Target, 2-hydroxyacyl-CoA dehydratase from Gammaproteobacteria: MRFHQVKELVTWAADFHRQLADQYQRLADQASNERQKMALAYLAQRETKQGQELASYLAENGDHAAVLETWFDDPADFPHAPVVGRLPEGLDGGEVQDVLATALATHRTLQDLYEHRAERAGAAHEEEFFTSLAAEHRAEVRRIVRDLQRLEAY

Starting nanobody, numbered sequentially along the chain: QVQLVETGGGLVQPGGSLRLSCTASGFTGDLNIQYWVRQAPGKGLEWLSEIIQSGSLKSYADSVKGRFTISRDNAKNTLYLQMNSLQPDDTAVYFCAKFVIYLGDDLTYRDYWGQGTQVTVSS

The two are predicted to dock like this:
Amino acid sequence: MRFHQVKELVTWAADFHRQLADQYQRLADQASNERQKMALAYLAQRETKQGQELASYLAENGDHAAVLETWFDDPADFPHAPVVGRLPEGLDGGEVQDVLATALATHRTLQDLYEHRAERAGAAHEEEFFTSLAAEHRAEVRRIVRDLQRLEAY
Amino acid sequence: QVQLVETGGGLVQPGGSLRLSCTASGFTGDLNIQYWVRQAPGKGLEWLSEIIQSGSLKSYADSVKGRFTISRDNAKNTLYLQMNSLQPDDTAVYFCAKFVIYLGDDLTYRDYWGQGTQVTVSS
């Protein structure tokens, strides 16, 4: 994947979260296991929220122009992107922990992307932005783990 | 010692079939996803398919959908890739891999790779 400016990466990330939310909701609609359905619907809600937060950041561009208009020094220097097509098209008797494993695998690449950009940042405002984004993403992943483990135990 | 060992590669004619196996040993961890990757001569790595621990969730790259089938046998600790309708551009080294998740206060991920097995599709 290639990005020339920070705003392109943030736009892509917002859209990626939207695509994940749509996929999780489609799987939830197909699920016959009630706990799987609840887990998938929960993930769809979390992904929707994360995508909306990034979209709001983009929409407030006057306040964020210094960050969003920052150019990357190498538009190809990024880890591989998560692929939505790696999500299963249907469920076959899986458990909540299977849903959790899938969510963690798809989110690992996003975490690696943000950490990579924080380490590669040439400007302080770029470093601060990606450091904060990586920290917020790690916190969200931990929330997902906690909430799905509670759902499985209950 | 954790270990992944691929077998089942070889020479096959176009249109033929092969079944790759990957036997895992020594693994611990809370959750895992197993997957297949290939590397054609002079090219980068290509993700092909993955399957979660229970076998209930599977995914495929568009390049192999309908031709390849991932499966596992938990009693044998073995992952399979059934490859049908093979073409010369399927020629590559095929690797099995395992993404292991360790749940806890500090969430940890590890990737493990086998040594690879050669698949050659040629007349």
């Amino acid at each position: 994947m290639r990005f020339h400016q920070v705003k392109e990466l943030v736009t892509w990330a917002a859209d990626f979260h939207r695509q994940l939310a749509d996929q999780y909701q489609r799987l939830a609609d197909q699920a016959s296991n009630e706990r799987q359905k609840m887990a998938l619907a929960y993930l769809a809600q979390r992904e929707t929220k994360q995508g909306q937060e990034l979209a709001s950041y983009l929409a407030e561009n006057g306040d964020h122009a210094a960050v969003l208009e920052t150019w990357f020094d190498d538009p190809a220097d990024f880890p591989h992107a998560p692929v939505v097509g790696r999500l299963p098209e249907g469920l076959d008797g899986g458990e909540v922990q299977d849903v959790l494993a899938t969510a963690l695998a798809t989110h690992r690449t996003l975490q690696d992307l943000y950490e990579h950009r924080a380490e590669r940042a040439g400007a302080a405002h770029e470093e601060e932005f990606f450091t904060s984004l990586a920290a917020e993403h790690r916190a969200e992943v931990r929330r997902i783990v906690r909430d799905l483990q509670r759902l499985e135990a209950y | 010692q954790v270990q992944l060992v691929e077998t089942g590669g070889g020479l096959v004619q176009p249109g033929g079939s092969l079944r790759l196996s990957c036997t895992a040993s020594g693994f611990t961890g809370d959750l895992n996803i197993q997957y297949w990757v290939r590397q054609a001569p002079g090219k980068g790595l290509e993700w092909l398919s993955e399957i979660i621990q229970s076998g209930s969730l599977k995914s495929y790259a568009d390049s192999v959908k309908g031709r390849f089938t991932i499966s596992r046998d938990n009693a044998k600790n073995t992952l399979y890739l059934q490859m049908n309708s093979l073409q010369p551009d399927d020629t590559a080294v095929y690797f099995c891999a395992k993404f292991v998740i360790y749940l806890g206060d500090d969430l940890t991920y590890r990737d493990y790779w086998g040594q690879g097995t050669q698949v050659t599709v040629s007349s």

All structures and binding outcomes here are computed, not measured.

## Design 1: Leu57 and Leu103

Mutating binder Leu57 to Ala and Leu103 to His lowers predicted affinity. In the starting design, which remains the baseline, CDR2 Leu57 rests against target loop residue Leu91, while CDR3 Leu103 only grazes target Leu104, Val145 and Gln149. The variant cannot be placed reliably. Alanine may be too short to reach the loop, but either mutation could be responsible.

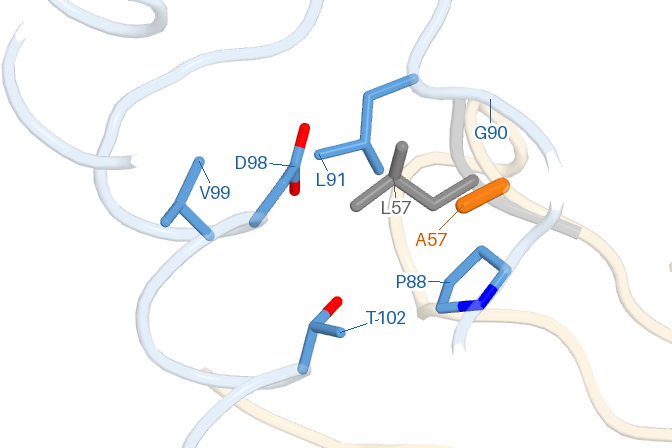
Leu57 to Ala near target Pro88, Leu91 and Val99, with the old side chain gray, the new one orange and target residues blue. Only one of the repeated predictions is pictured each time, with dashes for its possible hydrogen bonds; a bond that most other predictions lack is treated as absent in the text.

## Design 2: Leu31 and Asp105

With Leu31 to Lys and Asp105 to Ser in the binder, predicted binding falls sharply. CDR1 Leu31 lies against target helix residues Gln97, Leu100 and Ala101, whereas CDR3 Asp105 has no stable contact. No dependable pose emerges, but a charge on that largely nonpolar patch is the likelier cause.

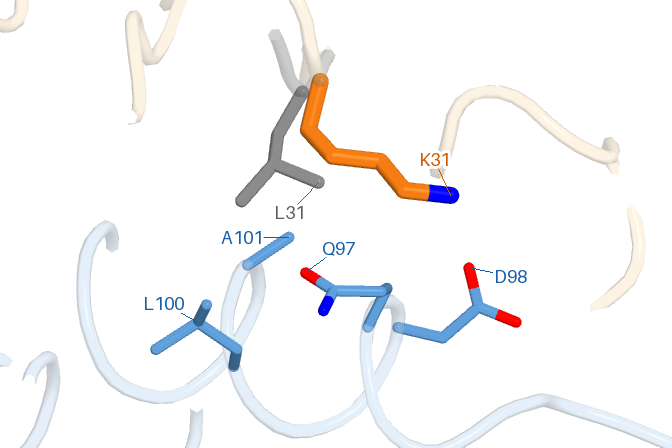
Leu31 to Lys beside target Gln97, Leu100 and Ala101.

## Design 3: Leu103 and Asp105

Relative to the baseline, Leu103 to Gln with Asp105 to Glu weakens the modelled association. Neither original CDR3 residue engages the target firmly, and the variant's placement is uncertain, so contacts explain little. Leucine's light touch on target Leu104 and Val145 may be worth more than it appears.

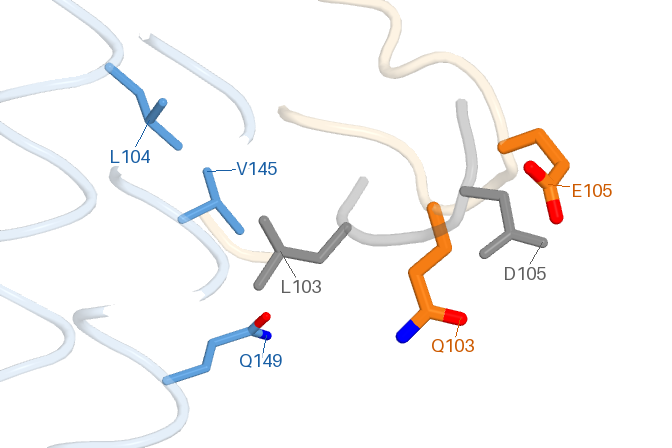
Leu103 to Gln and Asp105 to Glu, laid onto the baseline pose, near target Leu104, Val145 and Gln149.

## Design 4: Ser54 and Ser59

Computationally, the binder carrying Ser54 to Glu and Ser59 to Glu binds less well than the baseline. In CDR2, Ser54 hydrogen-bonds to target Asp98, and Ser59 sits against target Arg86 and bonds to its backbone. Glutamate is longer, lacks the hydroxyl donor and could repel Asp98. Without a trustworthy pose, this remains an inference.

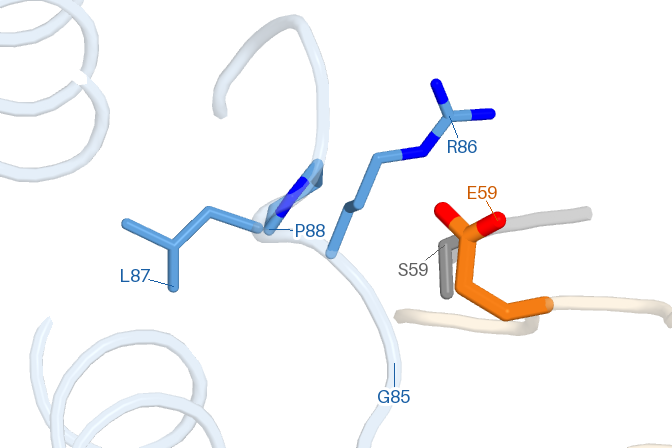
Ser59 to Glu beside target Arg86, Leu87 and Pro88.

## Design 5: Leu31 and Leu57

Against the baseline, the variant with Leu31 to Gln and Leu57 to Lys loses heavily on predicted affinity. The binder leucines cover separate nonpolar spots, around target Leu100 and Leu91 respectively. Polar replacements plausibly give up both, though the variant has no settled pose to confirm it.

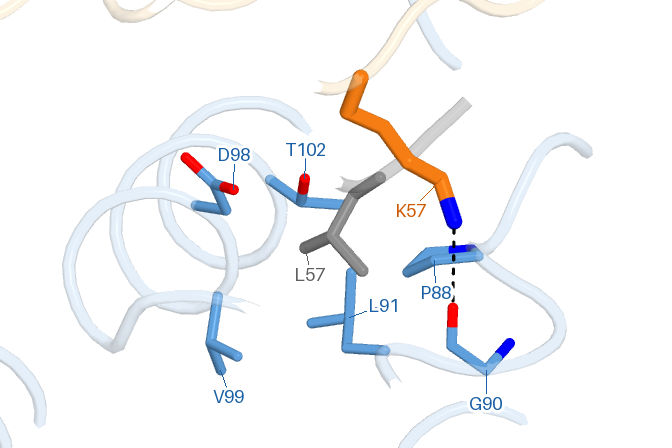
Leu57 to Lys near target Pro88, Leu91 and Asp98.

## Design 6: Gln34 and Phe99

Mutating binder Gln34 to Met and Phe99 to Leu brings a gain in predicted affinity. CDR1 position 34 makes no lasting target contact either way. In CDR3, Phe99 meets target Ala105 and Arg108, while Leu99 keeps Arg108. These contacts do not explain the gain, and neither mutation can be credited alone. Both enter the baseline.

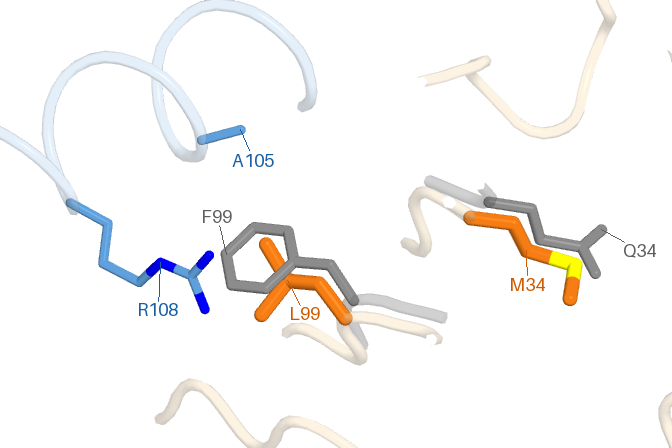
Phe99 to Leu and Gln34 to Met, with target Ala105 and Arg108.

## Design 7: Leu31 and Ile52

With Leu31 to Phe and Ile52 to Arg in the binder, predicted binding stays about level. Phe31 retains target Gln97 and Ala101 and trades Leu100 for Leu104. In CDR2, Arg52 keeps isoleucine's contact with target Asp98, leaves Ala101 and hydrogen-bonds to Thr102.

The backbones of binder Gln53 and Ser54 gain bonds to Asp98, and Leu103 reaches target Val145. Meanwhile, binder Leu57, Leu99 and Leu107 lose target Thr102, Arg108 and Leu104, respectively. Gains and losses appear to cancel, and neither mutation is kept.

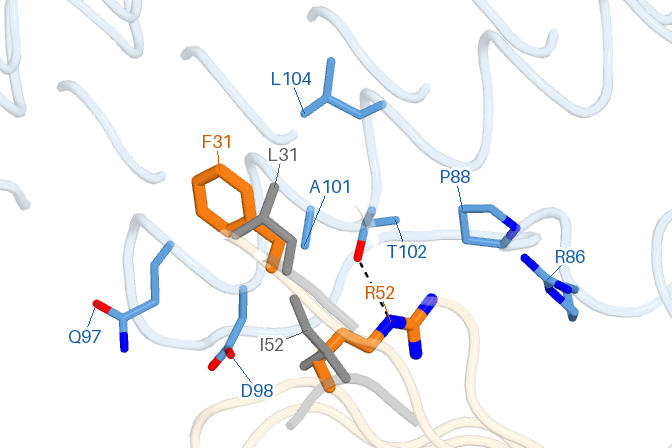
Leu31 to Phe and Ile52 to Arg near target Gln97, Asp98, Ala101, Thr102 and Leu104.

## Design 8: Leu107

Relative to the baseline, Leu107 to Ile strengthens the modelled association. This CDR3 side chain moves from target Leu104 to the helical residues Val141 and Val145, suggesting that branching nearer the backbone suits the valine surface. Binder Leu103 also settles against Val145, while the Ser56 backbone and Ser59 gain hydrogen bonds to the target backbone at Asp92 and Leu87, respectively. Ile107 joins the baseline.

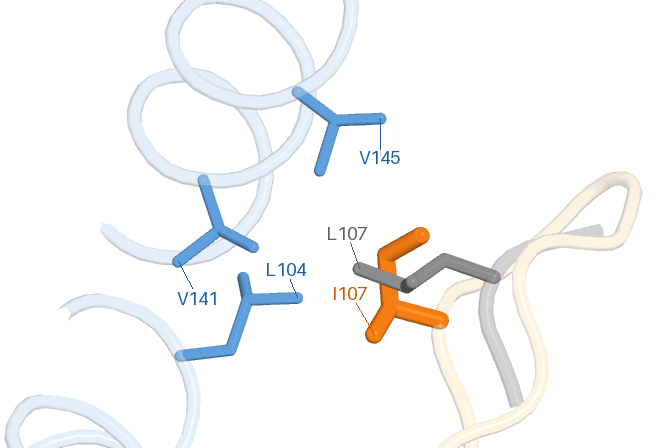
Leu107 to Ile among target Leu104, Val141 and Val145.

## Design 9: Ile101

Computationally, the binder carrying Ile101 to Phe compares unfavorably with the baseline. Either CDR3 side chain contacts target Leu104, but binder Ser56 loses its hydrogen bonds to the target backbone at Asp92 and Gly93, as does Ser59 at Leu87. The larger ring may shift the binder enough to loosen CDR2. Ile101 stays.

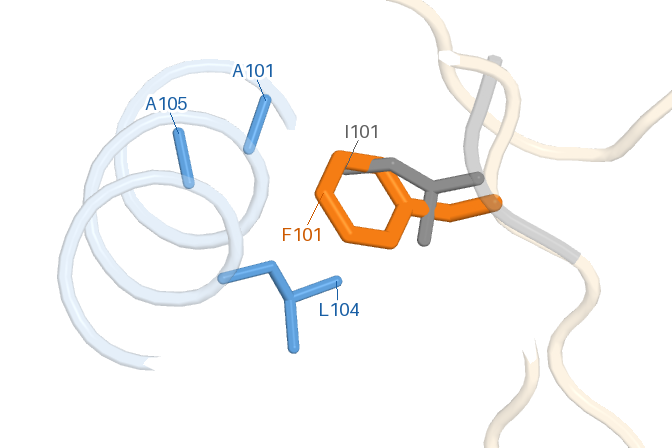
Ile101 to Phe beside target Ala101, Leu104 and Ala105.

## Design 10: Leu103 and Asp105

Against the baseline, the variant with Leu103 to Tyr and Asp105 to Tyr loses on predicted affinity. Binder Tyr103 keeps target Val145 and adds Leu100, and Tyr105 leans on target Arg142, which aspartate only brushes. However, binder Leu31 loses Leu100. Tyr103 may be displacing a more useful contact, though the mutations are not tested separately.

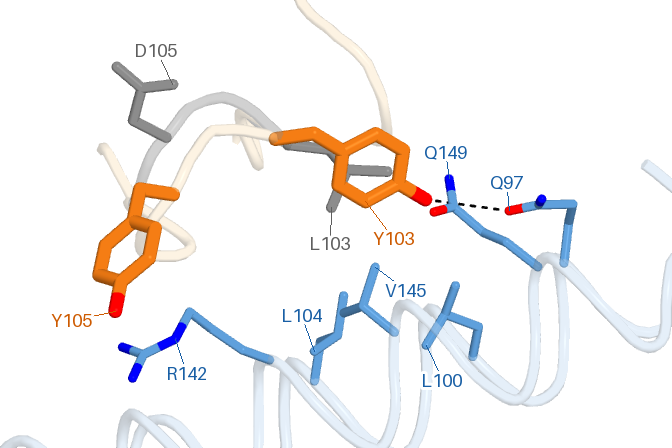
Leu103 to Tyr and Asp105 to Tyr near target Leu100, Arg142 and Val145.

## Design 11: Ser59 and Leu103

Mutating binder Ser59 to Glu and Leu103 to Tyr gives a large loss in predicted affinity. In the baseline, Ser59 bonds to the backbone of target Leu87 and Leu103 contacts target Val145. The variant has no reliable placement. Glutamate may forfeit the hydrogen bond while tyrosine crowds its neighbors. Each also appears in an earlier unfavorable pair, but neither is isolated.

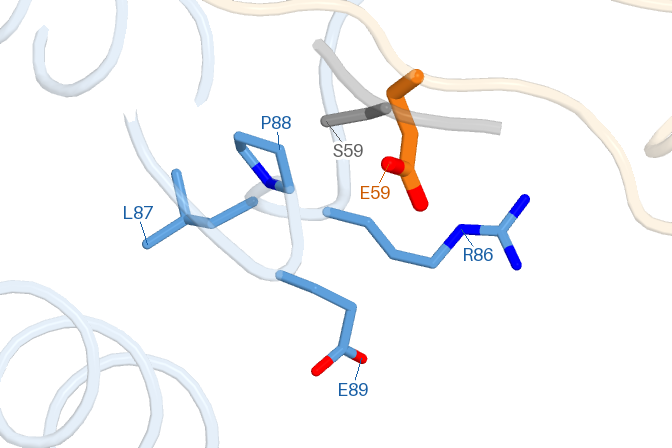
Ser59 to Glu beside target Arg86, Leu87, Pro88 and Glu89.

## Design 12: Ile52 and Leu57

With Ile52 to Ser and Leu57 to Ile in the binder, predicted binding rises. Ser52 stays against target Asp98 and adds a hydrogen bond that isoleucine's side chain cannot make. Where Leu57 meets target Leu91 and Thr102, Ile57 nestles among Pro88, Leu91, Asp98 and Val99.

The backbones of binder Gln53 and Ser54 also bond to Asp98, although Ser56 loses its bond to target Gly93. A small serine may let CDR2 close around the carboxylate while isoleucine fills the space between target loop and helix. The pair enters the baseline together.

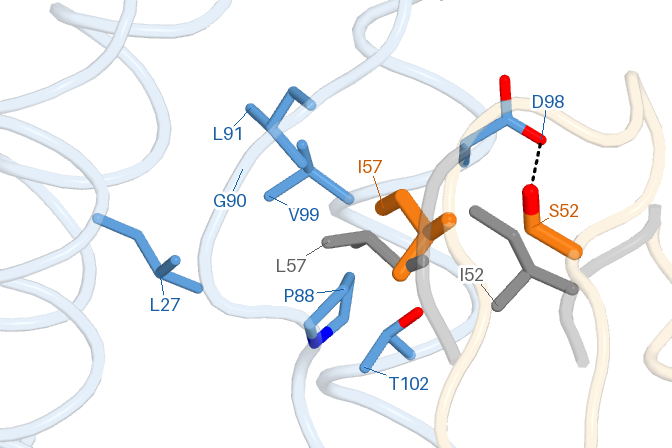
Leu57 to Ile and Ile52 to Ser among target Pro88, Leu91, Asp98 and Val99.

## Design 13: Ser54 and Ile107

Relative to the baseline, Ser54 to Asp with Ile107 to Gln greatly weakens the modelled association. Binder Ser54 holds target Asp98 through both backbone and side chain, and Ile107 covers target Val141 and Val145. No credible pose remains. Like charges side by side and an amide on a nonpolar surface are both plausible costs.

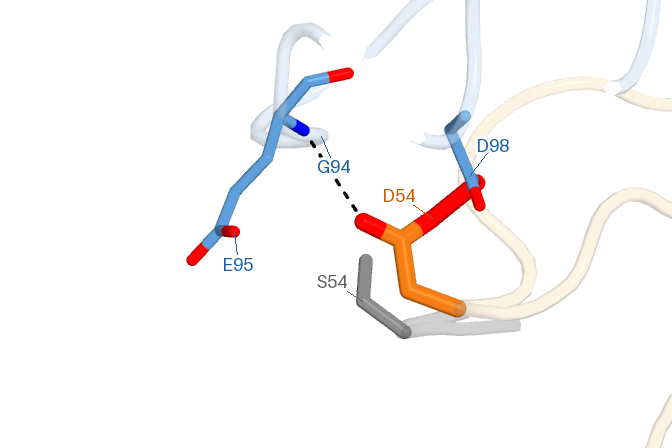
Ser54 to Asp near target Gly94, Glu95 and Asp98.

## Design 14: Tyr109

Computationally, the binder carrying Tyr109 to Gly binds more weakly than the baseline. The CDR3 tyrosine lies against target Leu104 and Arg108, whereas glycine scarcely reaches Arg108. Binder Leu99 picks up Arg108 and Ile107 picks up Leu104, apparently without making up for the ring. Glycine may also loosen the loop. Tyr109 stays.

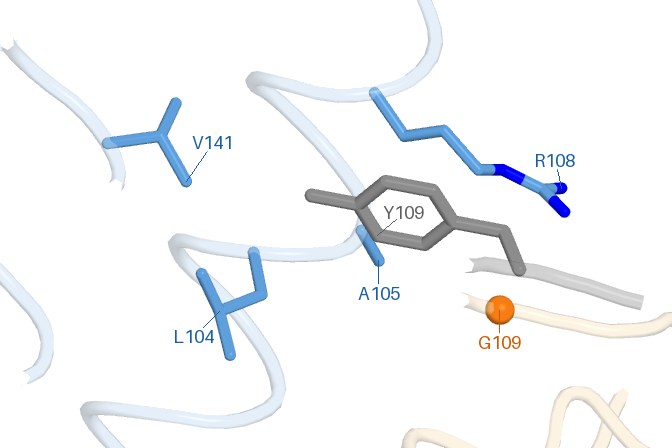
Tyr109 to Gly beside target Leu104, Ala105 and Arg108.

## Design 15: Asp105 and Asp106

Against the baseline, the variant with Asp105 to Asn and Asp106 to Asn roughly ties on predicted affinity. In CDR3, Asp105 only skims target Arg142, and Asp106 and both asparagines make no persistent contact. These charges seem to contribute little, and the baseline is unchanged.

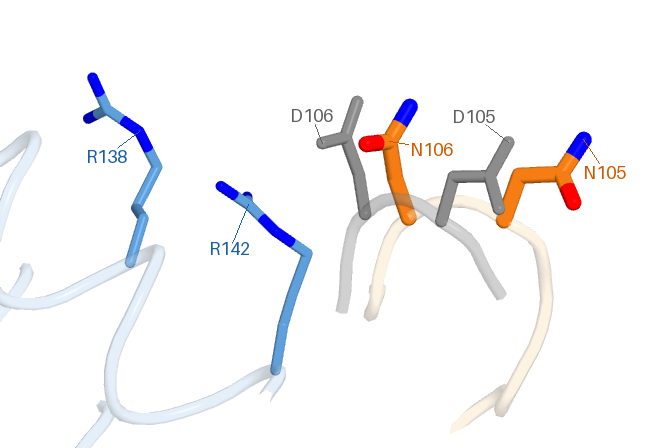
Asp105 to Asn and Asp106 to Asn, with target Arg138 and Arg142.

## What the predictions favor

The best overall is design 12, carrying Gln34 to Met, Ile52 to Ser, Leu57 to Ile, Phe99 to Leu and Leu107 to Ile. Its predicted binding is far better than the start's, and its interface is modelled with moderate confidence.

Final sequence: QVQLVETGGGLVQPGGSLRLSCTASGFTGDLNIMYWVRQAPGKGLEWLSEISQSGSIKSYADSVKGRFTISRDNAKNTLYLQMNSLQPDDTAVYFCAKLVIYLGDDITYRDYWGQGTQVTVSS

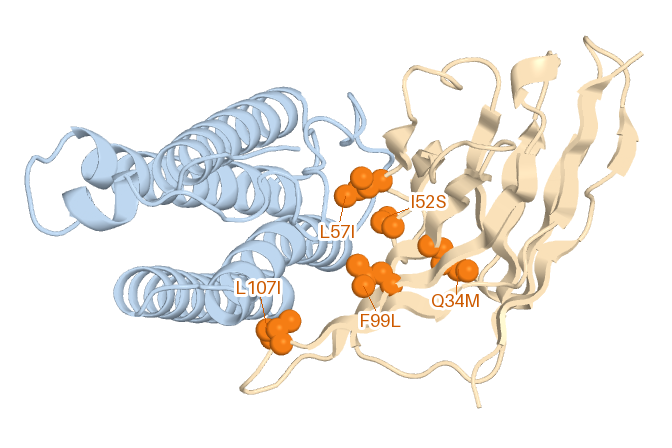
The whole final complex, with the target pale blue, the binder pale orange and side chains that differ from the start as orange spheres.

In CDR2, the predictions favor small, neutral hydrogen-bond donors around target Asp98: Ser52, Ser54 and Ser56, supported by the Gln53 and Ser54 backbones. Beside them, branched, nonpolar Ile57 fits against target Pro88, Leu91 and Val99. Target Arg86 meets binder Trp47 and Ser59 and forms a salt bridge with Glu50.

Along the target helices, they favor mostly medium-sized hydrophobic side chains. Binder Leu31 and Ile33 cover the area around target Ala101, Leu99 meets target Ala105, and Ile101 meets target Leu104. Binder Leu103 and Ile107 share target Val145, with Ile107 extending to Val141. Target Arg108 takes a ring from binder Tyr109 and a salt bridge from Asp111.

The predictions disfavor enlarging binder position 101 to phenylalanine or stripping the side chain from 109. On the weaker evidence of paired mutations, they also disfavor polar or charged residues at 31, 57 and 107, alanine at 57, acids at 54 and 59, and histidine, glutamine or tyrosine at 103.